A surface of helices and loops that mixes charged side chains with hydrophobic ones poses a double problem: a binder must cover the nonpolar patches without leaving the neighboring charges stripped of water and unpaired. The site studied here, on bacterial Mini-ribonuclease 3, was such a surface, and the binder was a nanobody. All structures and binding effects described were computed, not measured.

Target sequence: MEKEVDVALMSPLSLAYLGDALLEIYVRERVVMSGPYRIDVLHKKAVAYVNAYTQGQFYNRIEDRLTEEEVDVLKRGRNQKKKIPRNADMNAYRKSTGVEALFGYLYLMKREERLKELLSDFFRMVEGS

Starting nanobody: QVQLVESGGGLVRTGGSLRLSCAASGSISYGDLRKWYRQAPGLQREWIATILGKNIAHYASSVEGRFTGSRENEETVYLYLNNLEPEDTAVYYCEVYEIFDKKSYWGQGTQVTVSS

The predicted pose of the binder on its target:
């Protein structure tokens, strides 16, 4: 009998590594699909979503609306000790790592509807609705 | 499945204004993109706007400054057509692009006719 991968035992940094790529591809899809723009314009639009400050704000937006399981992943990602870029806001960077870990976790847990829900809320926050 | 109904088209004189509505039903979310297109007789369908937030949208250069998009909620978006010209005469279509399924849904369109 084949065992499923135990995502709960994975390093939060590994989850955040995956979640960073996942968030990037959904953001790029959104900006690419939003209009026939040149690549330099697409890049500028995408940067408005995929930055530590914005992801840190999303952390604050969702923290009290998550399940206990999701909060645990979010906080484990935030609490990871890693090298922070020079001149970076430490708190925003740590919070962004938590968000990325949560996205990576939900992806590997195959919770597609929950992932869609949180991505939609993320887009709503950035886009000011 | 998503169903879309456009409304608000009609006949208007040059310089006039109209409000188009696009109402979606079925399985939709904010994360799905809502776009407006138009198709004039003998021409290909043209993207004109992508509706994001309540008052946030992207526009084709041909309509920027004259058309304004807005969102009422997840189901319903509007396109305000101002300072209409005869060249704006077209069938106006609404699209939903579902991000996870990579599928587009379209309405039947609403006719806008601008007379001189």

Residues are numbered sequentially along each chain, and all substitutions were in the binder.

## Mutant 1

The predicted verdict on Tyr30Phe with Phe100Tyr was reduced binding, and the starting design stood. In CDR1, Phe30 still lay against target Phe123 and Arg124 but lost the hydrogen bond to Glu127. In CDR3, Tyr100 gave up contact with target Leu115, while binder Tyr97 lost its hydrogen bond to target Glu29. Either substitution could have been responsible.

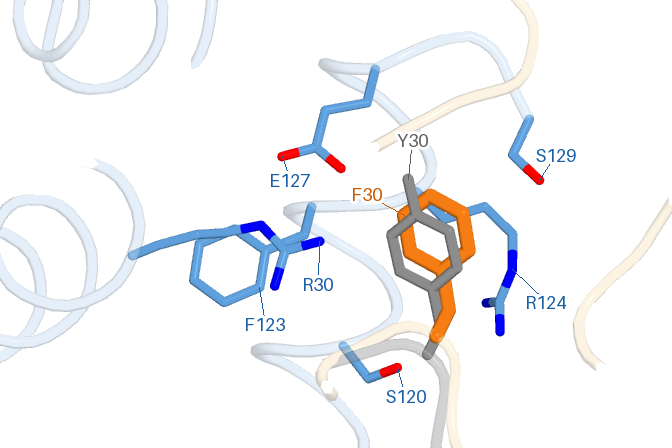
Tyr30Phe near target Phe123, Arg124 and Glu127, with the old side chain gray, the new one orange and target residues blue. Each close-up shows one of several predicted models, with close polar atoms joined by dashes; the text counts only contacts that most of the models share.

## Mutant 2

With Leu52Tyr and His58Asp in CDR2, the target was expected to be held more tightly, and this became the running best. Tyr52 kept leucine's contact with target Glu127 and added a hydrogen bond to Ser34. Where histidine had only rested against target Tyr37, Asp58 also hydrogen-bonded to it and formed a salt bridge with target Lys45. Both new polar pairings plausibly helped.

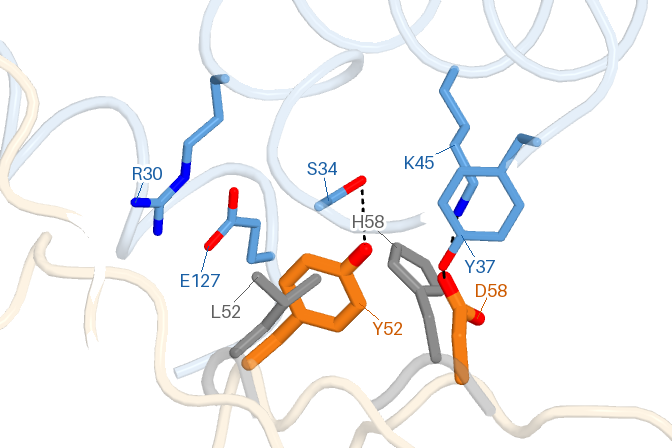
Leu52Tyr and His58Asp with target Ser34, Tyr37, Lys45 and Glu127.

## Mutant 3

For Lys35Thr with Asp58Tyr, the computed verdict was strongly unfavorable. Lys35 in CDR1 had hydrogen-bonded to the backbone of target Met33, whereas the shorter threonine made no lasting contact. Tyr58 lay against target Tyr37 and Lys45 without aspartate's hydrogen bond or salt bridge. Packing apparently could not replace these polar links.

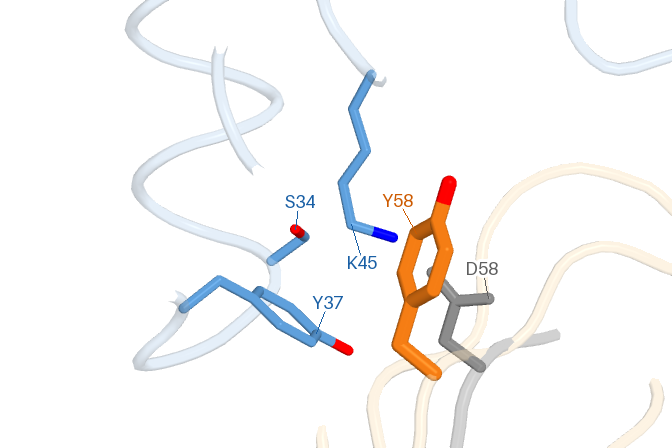
Asp58Tyr beside target Ser34, Tyr37 and Lys45.

## Mutant 4

Leu33Val with Phe100Gln greatly weakened predicted affinity. Leu33 in CDR1 had covered target Arg30, Met33 and Ser34, and binder Phe100 had covered target Tyr26, Lys116 and Leu119. The mutant could not be placed reliably on the target, so lost hydrophobic burial was only a plausible explanation.

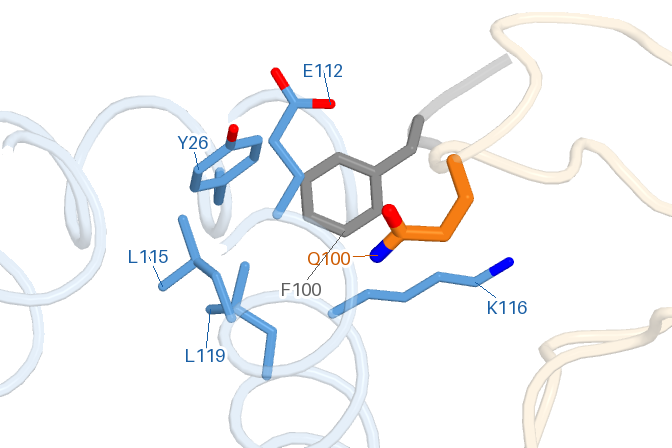
Phe100Gln, laid onto the earlier pose, near target Tyr26, Lys116 and Leu119.

## Mutant 5

The mutant carrying Thr50Arg and Tyr97Phe was predicted to perform far worse than the running best. Thr50 in CDR2 had hydrogen-bonded to the backbone of target Ser34, and Tyr97 in CDR3 to target Glu29. Both hydroxyls were removed, and arginine may have been too bulky, but no dependable pose emerged to show this.

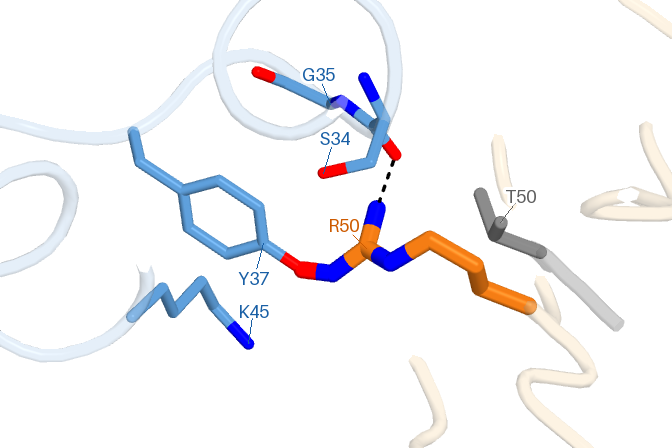
Thr50Arg near target Ser34, Gly35, Tyr37 and Lys45.

## Mutant 6

The modelled verdict on Leu33Gln with Phe100Gln was sharply reduced binding. Again no trustworthy complex resulted. Polar amides probably suited the patches around target Met33 and Leu119 poorly, although Phe100Gln, shared with mutant 4, could alone have explained both results.

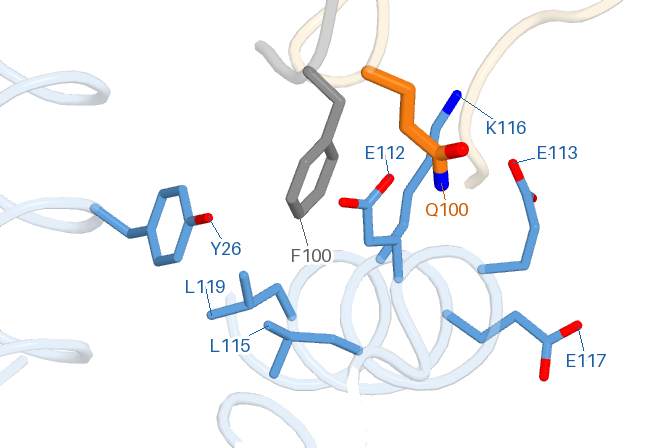
Phe100Gln, superposed on the earlier pose, with target Tyr26, Leu115, Lys116 and Leu119.

## Mutant 7

Had Gly31Tyr and Asp58Gln been adopted, the predicted hold on the target would have been far weaker. Tyr31 in CDR1 kept the backbone hydrogen bond to target Arg30 and added packing against Leu119, Ser120 and Phe123. Neutral Gln58 still hydrogen-bonded to target Tyr37 but lost the salt bridge to Lys45. That loss, or strain from replacing glycine, may have outweighed the added contacts.

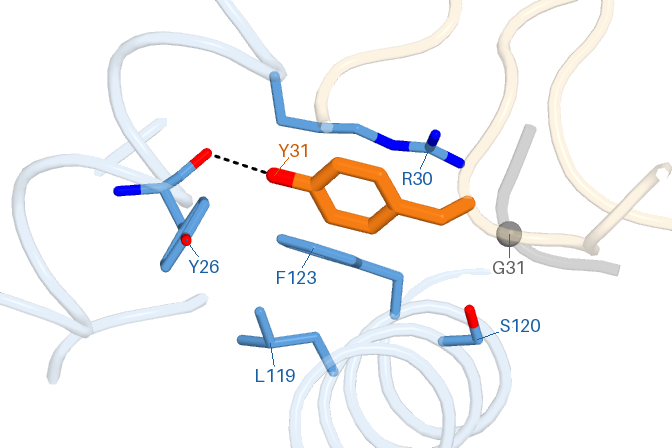
Gly31Tyr with target Arg30, Leu119, Ser120 and Phe123.

## Mutant 8

For Ile28Val with Ile99Phe, the predicted verdict was favorable, and both were carried forward. Neither residue at CDR1 position 28 touched the target steadily. In CDR3, Phe99 retained isoleucine's contacts with target Tyr26, Glu29 and Phe123 and also reached Arg30. An aromatic face suits both arginine and other rings, making Phe99 the likelier contributor, though it was not tested alone.

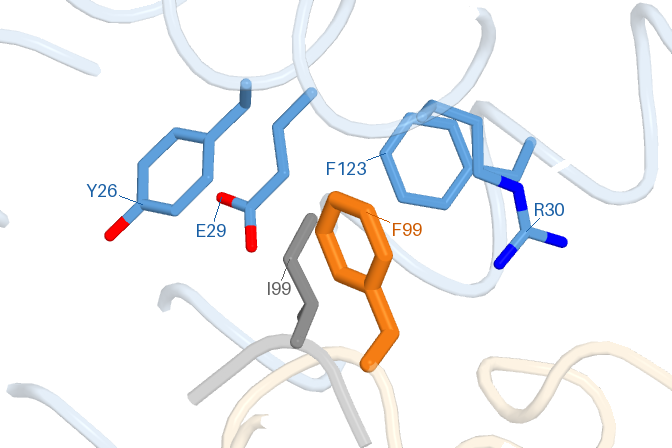
Ile99Phe among target Tyr26, Glu29, Arg30 and Phe123.

## Mutant 9

Tyr30Gly with Lys102Arg improved computed affinity and gave the new running best. Gly30 only grazed the target, giving up tyrosine's packing and its hydrogen bond to target Glu127. Arg102 in CDR3 kept lysine's salt bridge to target Glu29. The contacts did not explain the gain, but the ring at position 30 was evidently dispensable here.

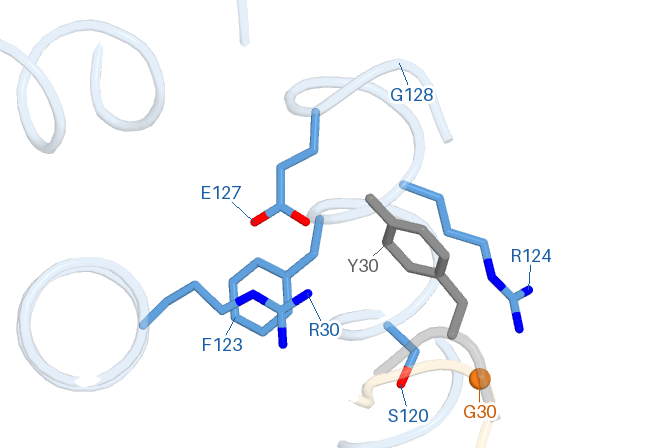
Tyr30Gly near target Ser120, Phe123, Arg124 and Glu127.

## Mutant 10

The mutant with Ile56Val and Phe99Leu was predicted to bind less well than the running best. Ile56 in CDR2 had rested on target Gly128, which valine only brushed. Leu99 left target Glu29 and Arg30 for Lys116 and Leu119, and binder Arg102 lost its salt bridge. Poorer engagement of target Glu29 may have contributed.

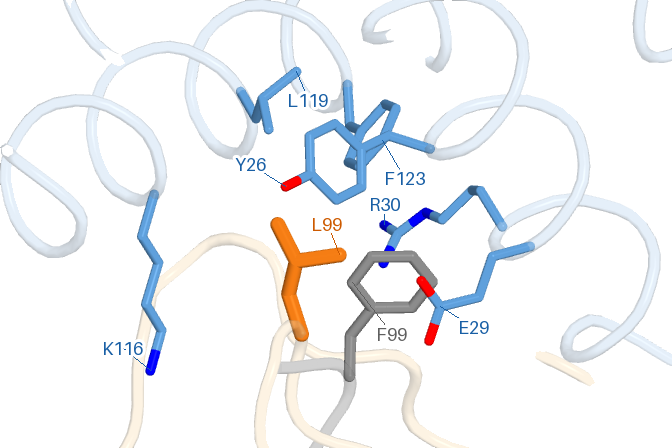
Phe99Leu with target Glu29, Arg30, Lys116, Leu119 and Phe123.

## Mutant 11

The computed verdict on Asp58Tyr with Phe100Leu was greatly reduced binding. Tyr58 offered target Lys45 a hydrogen bond in place of a salt bridge. Leu100 stayed against target Lys116, adding a backbone hydrogen bond, but lost Tyr26 and Leu119, suggesting that a smaller aliphatic group could not span this patch.

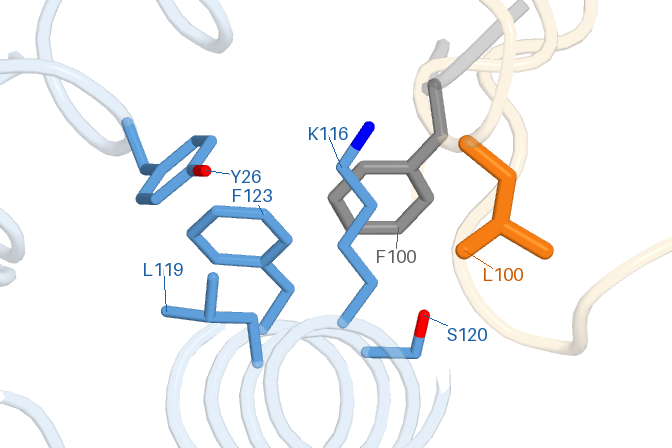
Phe100Leu near target Tyr26, Lys116 and Leu119.

## Mutant 12

With Lys35Glu and Ile56Arg, the target was expected to be held much more weakly. Glu35 lost the hydrogen bond to the backbone of target Met33, as a carboxylate cannot donate to a carbonyl. Arg56 left target Gly128 for Glu127 and hydrogen-bonded to the backbone of Val126, apparently without compensating.

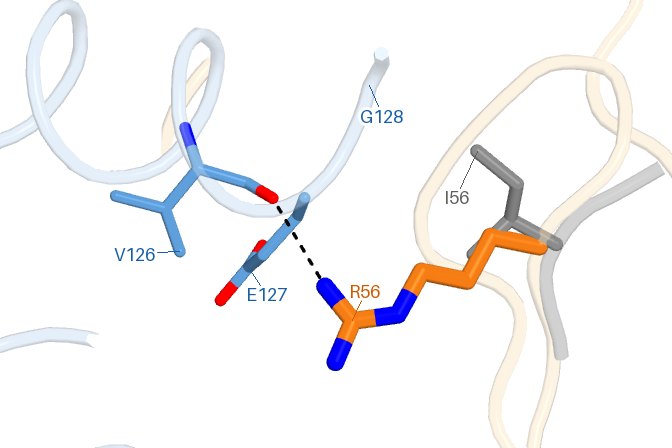
Ile56Arg beside target Val126, Glu127 and Gly128.

## Mutant 13

For Leu33Asp with Phe99Asp, the predicted verdict was strongly unfavorable. No reliable pose was found. Carboxylates replaced the nonpolar groups that had covered target Met33 and Phe123, so the cost of burying charge was a likely cause, perhaps with repulsion from target Glu29.

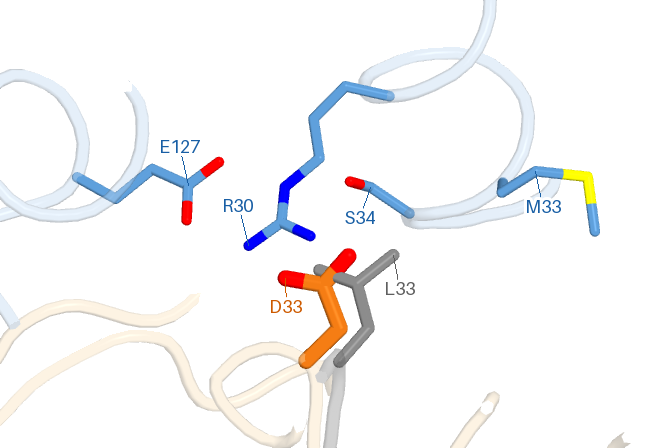
Leu33Asp, laid onto the earlier pose, near target Arg30, Met33 and Ser34.

## Mutant 14

Lys35His with Phe100His severely weakened modelled affinity. The binding geometry became uncertain. Histidine probably lacked both lysine's reach toward the backbone of target Met33 and phenylalanine's nonpolar face for target Tyr26 and Leu119.

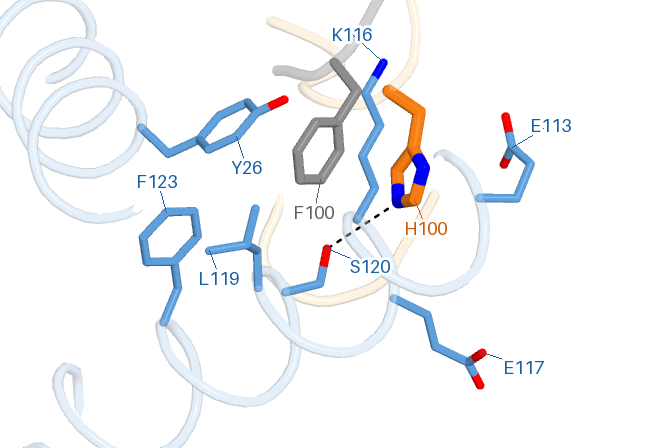
Phe100His with target Tyr26, Lys116 and Leu119.

## Mutant 15

The mutant bearing Ile56Asn and Phe99Ser was predicted to perform worse than the running best. Asn56 exchanged packing on target Gly128 for a hydrogen bond to the backbone of Glu127. Small, polar Ser99 scarcely reached target Glu29 and Arg30 and lost Phe123. The salt bridge from binder Arg102 also disappeared, possibly adding to the cost.

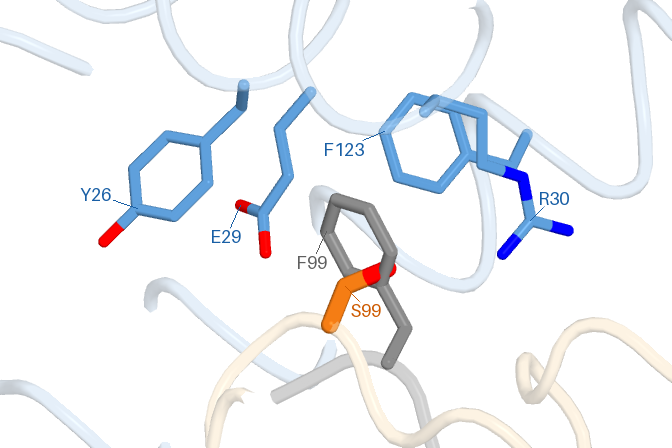
Phe99Ser among target Tyr26, Glu29, Arg30 and Phe123.

## Mutant 16

The predicted verdict on Leu33Ser with Tyr97Lys was much poorer binding. Both original side chains had lain against target Met33, and the mutant had no convincing pose. A small hydroxyl group and a charged amine presumably made poor companions for methionine.

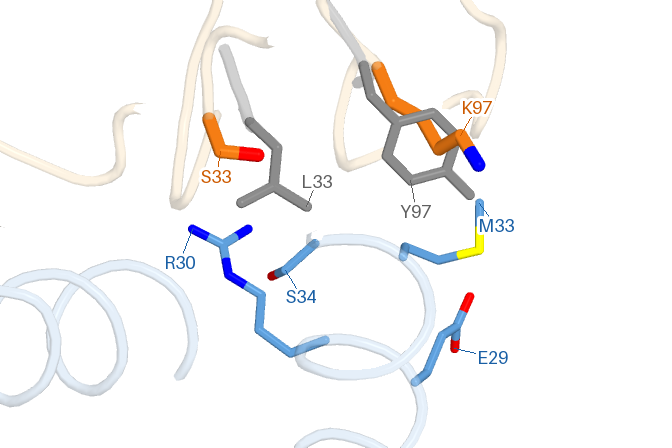
Leu33Ser and Tyr97Lys, superposed on the earlier pose, with target Glu29, Arg30, Met33 and Ser34.

## Mutant 17

With Tyr52Val and Phe99Leu, the computed hold on the target was far weaker. Val52 still touched target Glu127 but lost the hydrogen bond to Ser34, and Leu99 kept only target Phe123. Mutant 10 shared Phe99Leu and suffered less, which suggested that Tyr52 mattered in its own right.

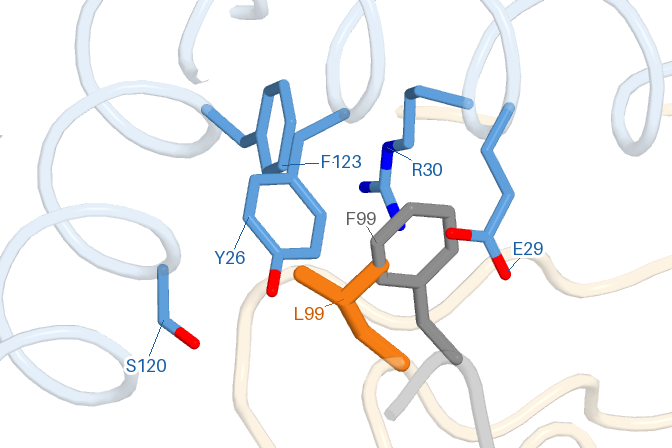
Phe99Leu near target Glu29, Arg30 and Phe123.

## The resulting design

The best design was mutant 9, predicted to bind far better than the starting nanobody. It carried Ile28Val, Tyr30Gly, Leu52Tyr, His58Asp, Ile99Phe and Lys102Arg.

Final sequence: QVQLVESGGGLVRTGGSLRLSCAASGSVSGGDLRKWYRQAPGLQREWIATIYGKNIADYASSVEGRFTGSRENEETVYLYLNNLEPEDTAVYYCEVYEFFDRKSYWGQGTQVTVSS

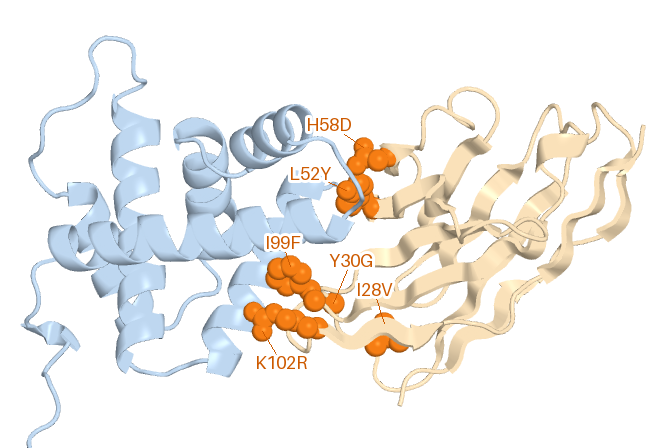
The final complex, with the target pale blue, the binder pale orange and side chains that differ from the start as orange spheres.

The predictions favored a hydrophobic center, with binder Leu33 and Tyr97 on target Met33, Phe99 against target Arg30 and Phe123, and Phe100 over target Tyr26, Lys116 and Leu119. Around it they favored matched polar partners: Lys35 and Thr50 for the target backbone at Met33 and Ser34, Tyr52 for target Ser34, an acid at position 58 for target Lys45, and a base at position 102 for target Glu29. Binder position 30 needed no large side chain.

The predictions disfavored mutants with smaller or more polar residues at binder positions 33, 99 and 100, those that replaced Lys35, Tyr52, Ile56 or Asp58, and those that added bulk at 31 or 50. Because substitutions came in pairs, these preferences remained inferences, firmest where several different replacements pointed the same way.